Designing a Minibinder Against a Plasmid Activator Protein

A protein surface that mixes nonpolar side chains with charged groups poses a double problem. A binder must fit the greasy patches closely enough to exclude water, while leaving the polar groups either solvated or suitably paired. Here that surface was formed by strands, loops and a short helical stretch of the plasmid replication, integration and excision activator from Streptosporangiaceae, and the binder was a helical protein of 84 residues.

Target sequence: MALQGPIPVTFAMVFPHGCYVVGEVEPVKDFDASAGGRFVQARDKQTGELVWQVAVMDGDPTLKPAQKTVAVKILAPVQPVPPAPMPGLPFTPVEFDGLTVTPYVNAAGRLAYSIKVREMHAPRTTAPTTQTASKAPAGKDAA

Starting binder: GGAEEEEYFKAFVVRNLKKIVDRMAKYLPKSPKAKKAKAMFDDPENYSYDDLMVAFFDFLPQYMKKMRRRARAAGGGAADEDDD

Predicted complex (target, then binder):
């Protein structure tokens, strides 16, 4: 058996230190269909949905600069809208839902992962294990 | 293919970071790090992706320090630095 993906994963498994949008959401080009010079947006082979992309900065402080920025593909019928940017900050914290990863061998001959998601939204401060019993006014139970 | 898609994404990242470098450099026009990052992102074909990312992340902390200083001055009182 060869494990080939897409493999369902959680946000915390991929981005245990969180992540930040760095730039704008753009459609992904279908390189075969666009060869005639007209832009054709890619569709996911397994779901048929339109593919969008966004660059995110991984929050892991131990990553080398070239490893901090990674592609996240978003499968959605309309262009996803990132959360509102924070004043004075060049990037915006985000979280994703519905993540899958697909392993591949990159140009350097190393294992890499293509990340696809269903939704993008502002970080949520409330986890299921910190429900109503521990929740004072919003924002006090950070963690 | 896969290699073509990878280069397409790197170009997408560089394009978005260039916009950010251009904005950040306005707050630090004399900074050697700002000048280096801006020069490299204005001519990205002559640099590896790794070099571009190093230049960006070398400049970013200086900008963040500047913006924290500006935010502190704006919040510290009407008299000190309200005339920015």
């Amino acid at each position: 058996m060869a494990l080939q993906g897409p493999i369902p994963v959680t946000f915390a498994m991929v981005f245990p230190h969180g992540c930040y949008v760095v730039g704008e959401v753009e459609p992904v080009k279908d390189f075969d269909a666009s060869a005639g010079g007209r832009f054709v947006q890619a569709r996911d082979k397994q779901t048929g949905e339109l593919v969008w992309q966004v660059a995110v900065m991984d929050g892991d402080p131990t990553l080398k600069p070239a490893q901090k920025t990674v592609a996240v593909k978003i499968l959605a019928p309309v262009q996803p809208v990132p959360p509102a940017p924070m004043p004075g900050l060049p990037f915006t914290p985000v979280e994703f839902d519905g993540l899958t990863v697909t392993p591949y061998v990159n140009a350097a001959g190393r294992l890499a992962y293509s990340i696809k998601v269903r939704e993008m939204h502002a970080p949520r401060t409330t986890a299921p294990t910190t429900q109503t019993a521990s929740k004072a006014p919003a924002g006090k139970d950070a963690a | 293919g896969g290699a073509e898609e990878e280069e397409y994404f790197k170009a997408f990242v560089v394009r978005n970071l260039k916009k950010i470098v251009d904005r950040m450099a306005k707050y630090l026009p004399k900074s050697p790090k700002a000048k280096k990052a801006k020069a490299m992102f204005d001519d990205p074909e002559n640099y590896s992706y790794d070099d571009l990312m190093v230049a960006f992340f070398d400049f970013l902390p200086q900008y963040m320090k500047k913006m924290r200083r500006r935010a502190r001055a704006a919040g510290g009182g009407a008299a000190d630095e309200d005339d920015d």

All structures and outcomes were computed, so each verdict reflects a predicted interface rather than a measured affinity. Each step was compared with the parent, meaning the best design up to that point.

Step 1. The edit was glutamate 6 to valine, in the binder's first helix, where the glutamate had made a hydrogen bond to the backbone of target Ala107. This variant's predicted binding was weaker than the parent's, and the edit was dropped. Val6 rested against target Tyr104, but its side chain could not form hydrogen bonds, and the nonpolar contact apparently did not repay the loss.

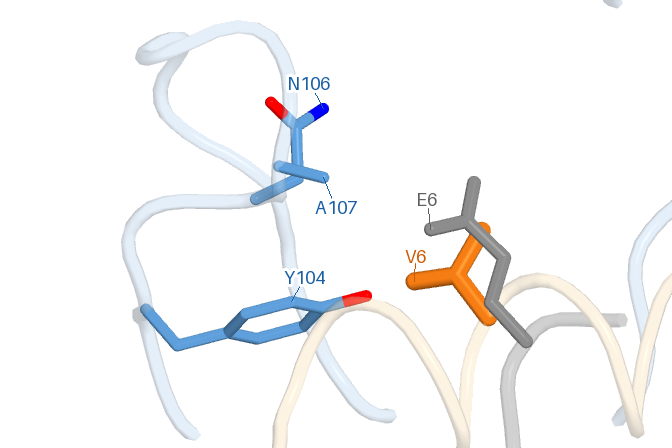
Glutamate 6 to valine, with the old side chain in gray, the new one in orange, and target Tyr104, Asn106 and Ala107 in blue. In every panel, a dashed line is a polar contact in that particular model; some don't hold up in repeat predictions, and the text doesn't count them.

Step 2. Two edits came together: methionine 24 to leucine in the first helix and proline 32 to lysine in the second. Met24 had grazed target Pro90, while Pro32 had made no lasting contact. The computed verdict was neutral for binding, and the parent stood. Leu24 settled against Pro90, Lys32 stayed free of the target, and binder Glu5 gained a salt bridge to target Lys73. The added contacts brought no evident net benefit.

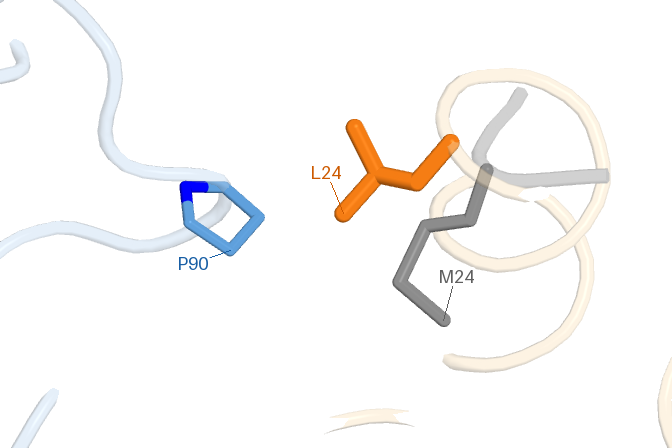
Methionine 24 to leucine, beside target Pro90.

Step 3. Glutamate 4 to lysine reversed the charge of a first-helix residue that had leaned on target Phe31. With this edit, predicted binding held steady, and the parent was retained. Lys4 made no persistent contact, while the bridge from binder Glu5 to target Lys73 appeared again. Either the lost contact mattered little or the bridge offset it.

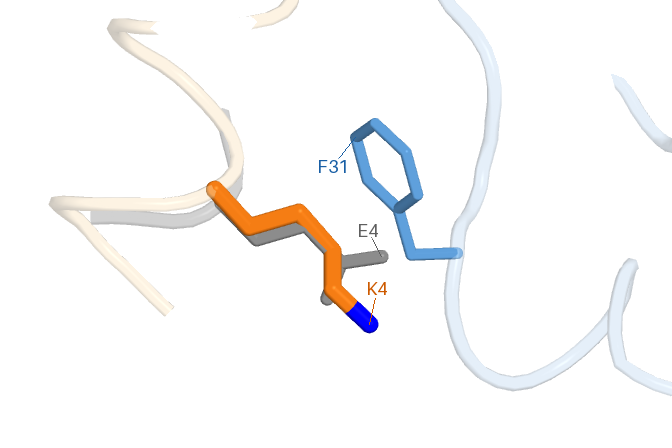
Glutamate 4 to lysine, near target Phe31.

Step 4. Phenylalanine 12 to methionine replaced a ring on the first helix that had lain against target Glu26, Gln53, Val54 and Ala55. The edit made the binder stickier toward the target in the prediction, and this variant became the parent. Met12 touched target Glu26, Gln53 and Ala55. Nearby, binder Asn16 gained contact with target Val22 and lost a hydrogen bond to the backbone of target Glu24. A flexible thioether may have fitted this partly polar surface better than a rigid ring.

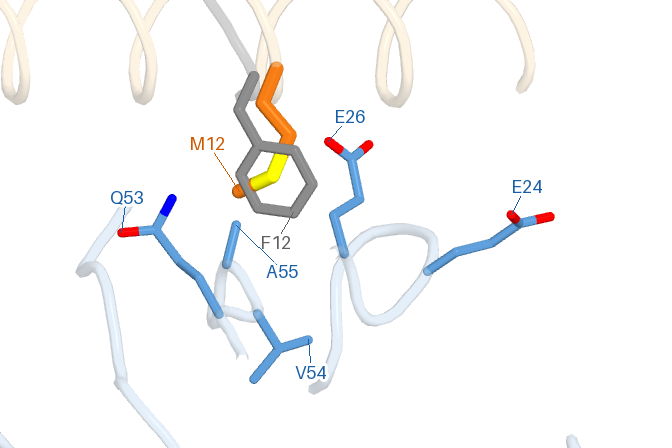
Phenylalanine 12 to methionine, among target Glu24, Glu26, Gln53, Val54 and Ala55.

Step 5. Asparagine 16 to serine shortened a first-helix side chain that had touched Val22 and Gly23 in a target loop. The variant's modelled binding was on par with that of the parent, which was kept. Ser16 held only the Val22 contact, suggesting that the asparagine's reach to Gly23 had added little.

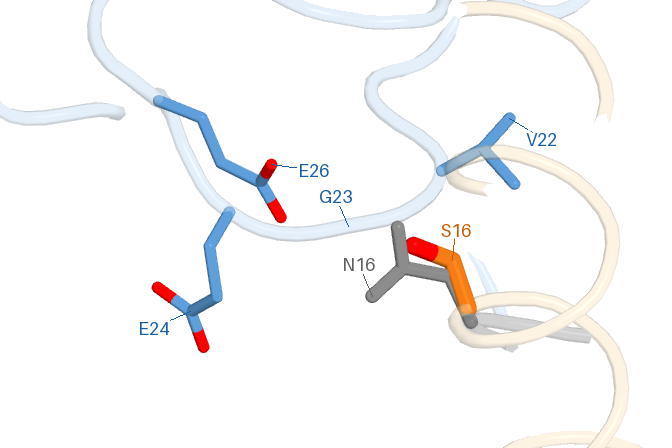
Asparagine 16 to serine, with target Val22, Gly23, Glu24 and Glu26.

Step 6. Leucine 52 to alanine trimmed a third-helix residue that had no regular contact with the target. The prediction judged it neutral for binding, and it was not carried forward. Ala52 also stayed off the interface, so the lost bulk was probably not needed to support the binding face.

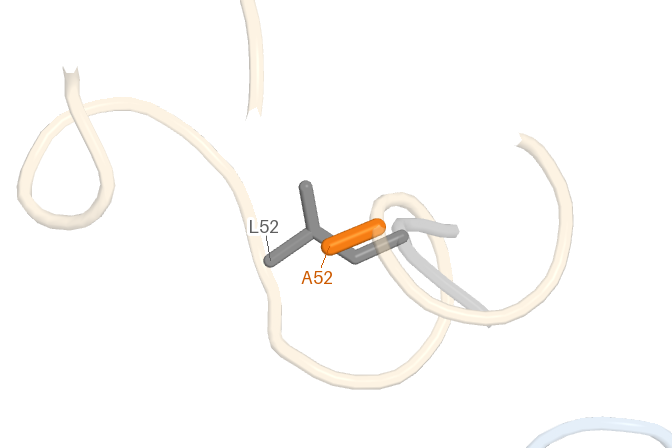
Leucine 52 to alanine, with no target residue near enough to be drawn.

Step 7. Leucine 17 to arginine altered a first-helix residue that had sat against target Val22. With arginine there, predicted binding weakened sharply, and the edit was discarded. The variant could not be placed reliably on the target, so its contacts were unknown. A likely cause was the cost of removing water from a charged guanidinium group beside the nonpolar Val22 and Phe91 of the target.

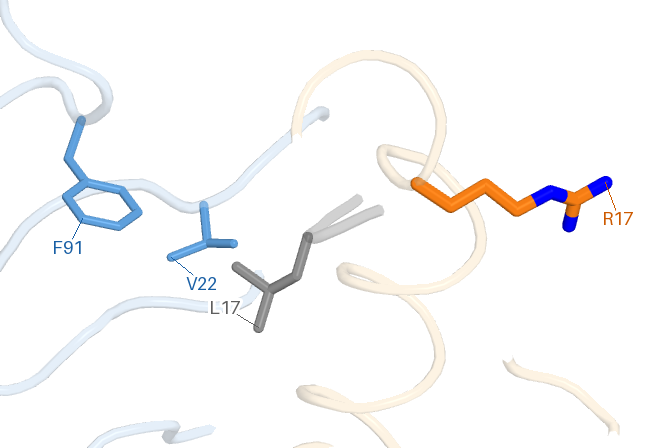
Leucine 17 to arginine, with the variant laid onto the parent's pose near target Val22 and Phe91.

Step 8. Asparagine 16 to lysine put a long, positive side chain where the amide had met target Val22 and Gly23. The modelled binder was no more or less sticky, and the parent remained. Lys16 touched Val22 and formed a salt bridge with target Glu26. Binder Met64 also reached target Leu89, but binder Leu17 lost its contact with Val22. The gains and the loss may have cancelled.

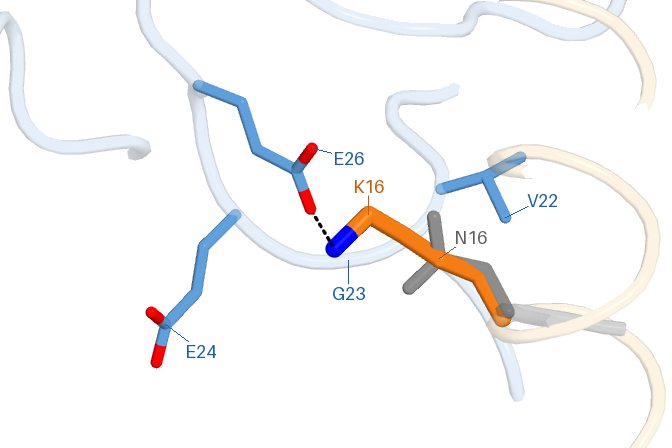
Asparagine 16 to lysine, with target Val22, Gly23, Glu24 and Glu26.

Step 9. Alanine 55 to leucine enlarged a residue in the binder's third helix that had lacked any stable target contact. Computed binding for this variant matched the parent's, and the alanine stayed. Leu55 found no partner either, so its extra hydrophobic surface presumably went unused at the interface.

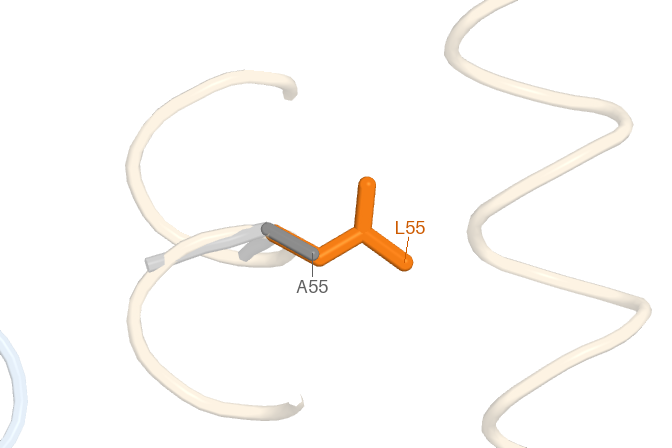
Binder alanine 55 to leucine, with no target residue within drawing distance.

Step 10. Methionine 53 to tyrosine and tyrosine 63 to isoleucine were made together in the third helix. Met53 had nestled against Pro65 and Ala66 of the target's helical stretch, and Tyr63 against target Pro90. The predicted verdict was strongly destabilizing for binding, and both edits were dropped. No trustworthy bound arrangement emerged. A ring at position 53 may have crowded the target, or isoleucine may have covered Pro90 poorly, but neither edit could be blamed individually.

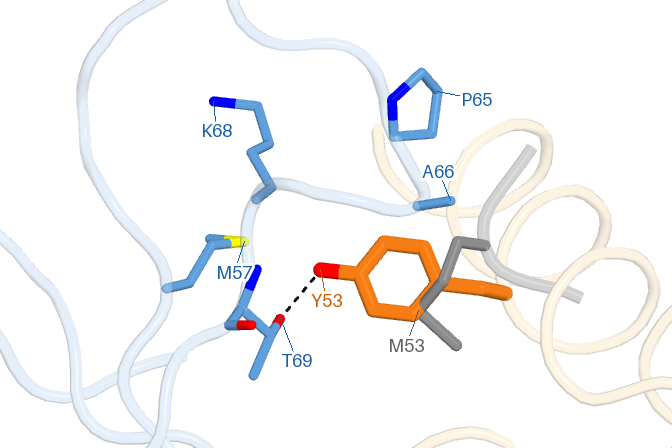
Methionine 53 to tyrosine, with target Met57, Pro65, Ala66, Lys68 and Thr69.

Step 11. Aspartate 50 to tyrosine placed an aromatic ring at a third-helix position that had only brushed target Ala66. With this edit, binding was predicted to weaken, and the parent was unchanged. Tyr50 likewise only brushed Ala66, while binder Tyr63 gained a hydrogen bond to the backbone of target Gly88. These contacts did not explain the decline.

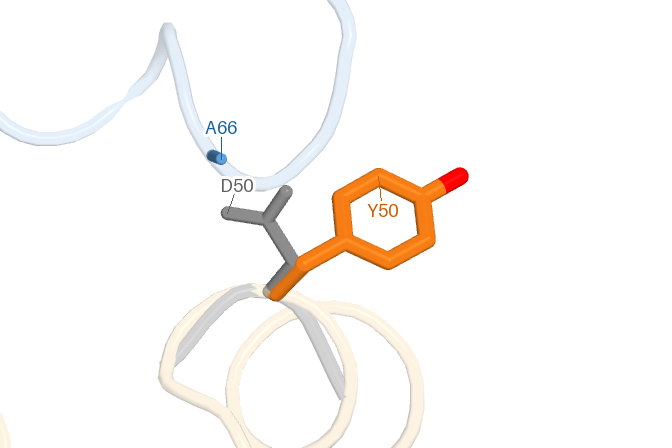
Aspartate 50 to tyrosine, near target Ala66.

Step 12. Aspartate 50 to lysine reversed the charge at the same glancing contact with target Ala66. It left the binder about as sticky as before in the prediction and was not adopted. Lys50 still skimmed Ala66, and binder Asn16 gained a hydrogen bond to the backbone of target Val22. The negative charge thus seemed dispensable, hinting that tyrosine's penalty had come from its ring.

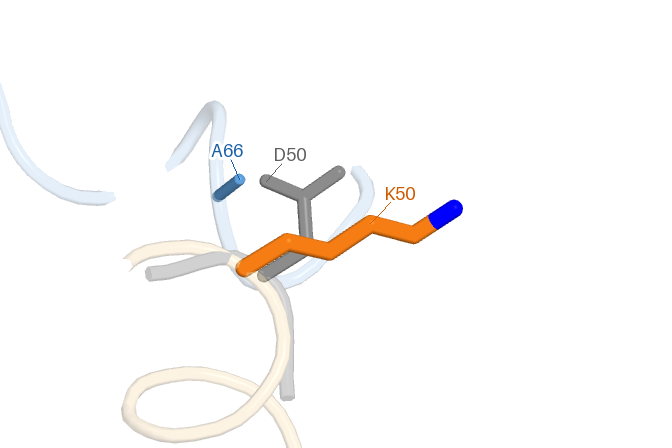
Aspartate 50 to lysine, near target Ala66.

Step 13. Arginine 15 to leucine was paired with leucine 17 to phenylalanine, both in the first helix. Arg15 had formed a salt bridge with target Glu26, and Leu17 had touched target Val22. The double variant's predicted binding was level with the parent's, and neither edit was kept. Leu15 lost touch with the target, while Phe17 stayed on Val22. Binder Tyr63 gained a hydrogen bond to the backbone of target Gly88, but binder Met12, Asn16 and Tyr49 lost their respective links to target Ala55, Val22 and Thr69. One of the new nonpolar residues may have compensated for the missing bridge, though neither was tested alone.

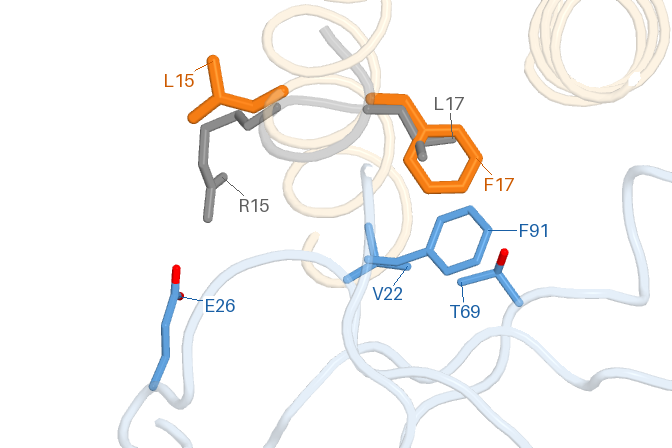
Arginine 15 to leucine and leucine 17 to phenylalanine, with target Val22, Glu26, Thr69 and Phe91.

Step 14. Arginine 15 to glutamine put a neutral amide in place of the charge that had paired with target Glu26. The computed verdict was destabilizing for binding, and the arginine stayed. Gln15 made no sustained target contact. The salt bridge therefore seemed useful, and its loss in the preceding step may have been masked by the accompanying changes.

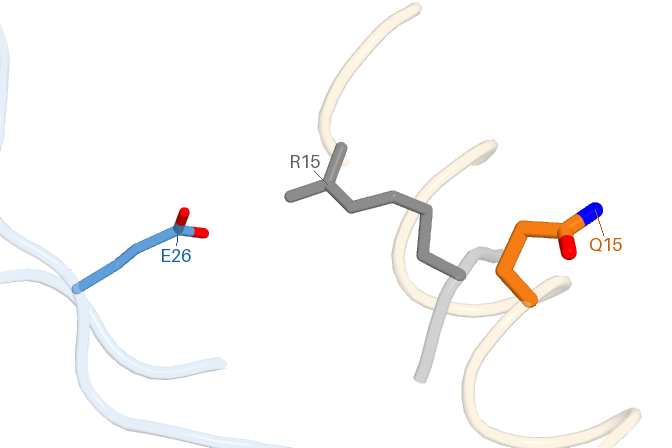
Arginine 15 to glutamine, near target Glu26.

Step 15. Valine 14 to arginine in the first helix came with phenylalanine 56 to leucine in the third. Val14 had made no consistent target contact, whereas Phe56 had pressed against target Phe91. With the two edits, predicted binding improved, and both passed into the new parent. Arg14 remained off the interface, and Leu56 only grazed Phe91. Binder Leu17, Asp50 and Leu60 now lay against target Phe91, Ala66 and Pro90, respectively, while binder Val54 left target Pro65. The smaller leucine may have let its neighbors close around the target loop, or arginine may have favored the helix more than valine did; the two effects were not separated.

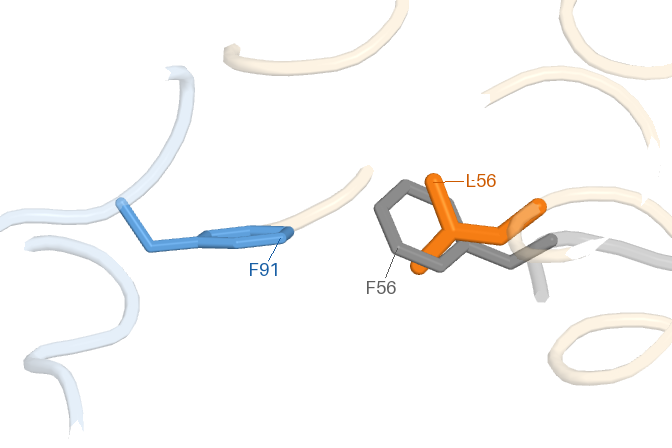
Phenylalanine 56 to leucine, beside target Phe91.

Step 16. Asparagine 16 to histidine introduced an imidazole where the amide had contacted target Val22 and Gly23. The edit rendered the modelled binder stickier toward the target and was kept. His16 lay along target Val22, Gly23 and Glu24 and made a hydrogen bond to Glu26. Binder Tyr8 gained contact with target Lys29, while binder Val13 lost contact with target Thr69. The ring probably helped by combining broad coverage of the loop with a polar bond, which neither serine nor lysine had done in the earlier parent.

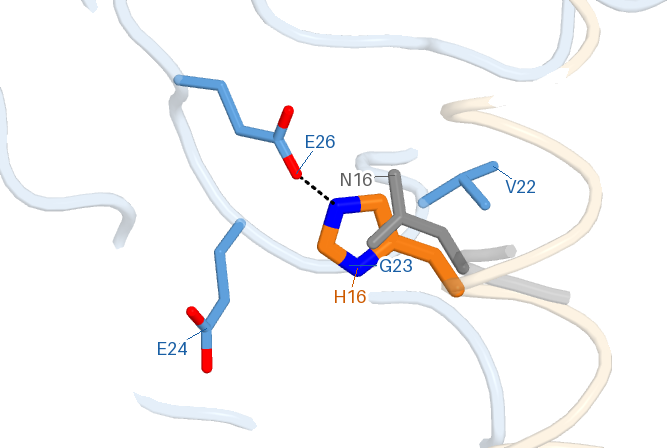
Asparagine 16 to histidine, with target Val22, Gly23, Glu24 and Glu26.

The best design carried four edits: phenylalanine 12 to methionine, valine 14 to arginine, asparagine 16 to histidine and phenylalanine 56 to leucine. Its interface was modelled with confidence, and its predicted binding was far better than that of the starting binder.

Final binder: GGAEEEEYFKAMVRRHLKKIVDRMAKYLPKSPKAKKAKAMFDDPENYSYDDLMVALFDFLPQYMKKMRRRARAAGGGAADEDDD

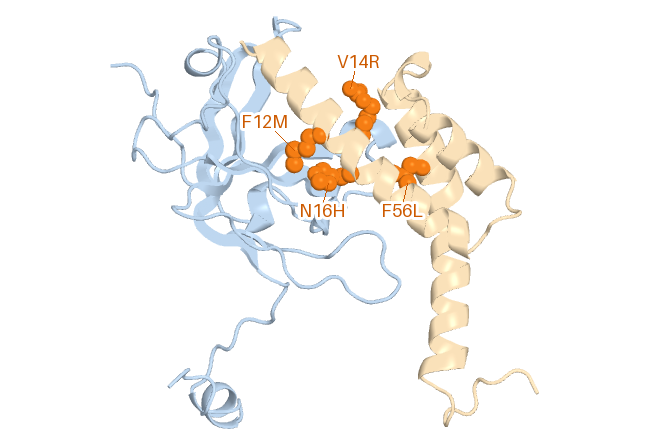
The whole final complex, with the target in pale blue, the binder in pale orange, and side chains that differ from the start as orange spheres.

The predictions favored a binder that met this target with two helices. On the first, aromatic Tyr8 covered target Lys29 and Phe31, while Phe9 and a flexible Met12 lay on the target's strands. Positively charged Arg15 and the polar ring of His16 both engaged target Glu26. Nonpolar Leu17 and Ile20 met the patch formed by target Val22, Pro90 and Phe91. On the third helix, Tyr49 bonded to target Thr69, Met53 and Phe57 covered the surface around target Met57 and Pro65, and Leu60, Tyr63 and Met64 lined the loop bearing target Pro90 and Phe91. Binder Arg14 and Leu56 were favored as a pair.

The predictions argued most strongly against arginine at binder position 17 and against tyrosine at 53 combined with isoleucine at 63. They also disfavored valine at 6, glutamine at 15 and tyrosine at 50, and gave no reward for resizing the noncontacting residues at 52 and 55. Overall, they favored well-fitted nonpolar side chains over the target's greasy patches, with charged or hydrogen-bonding partners beside its Glu26.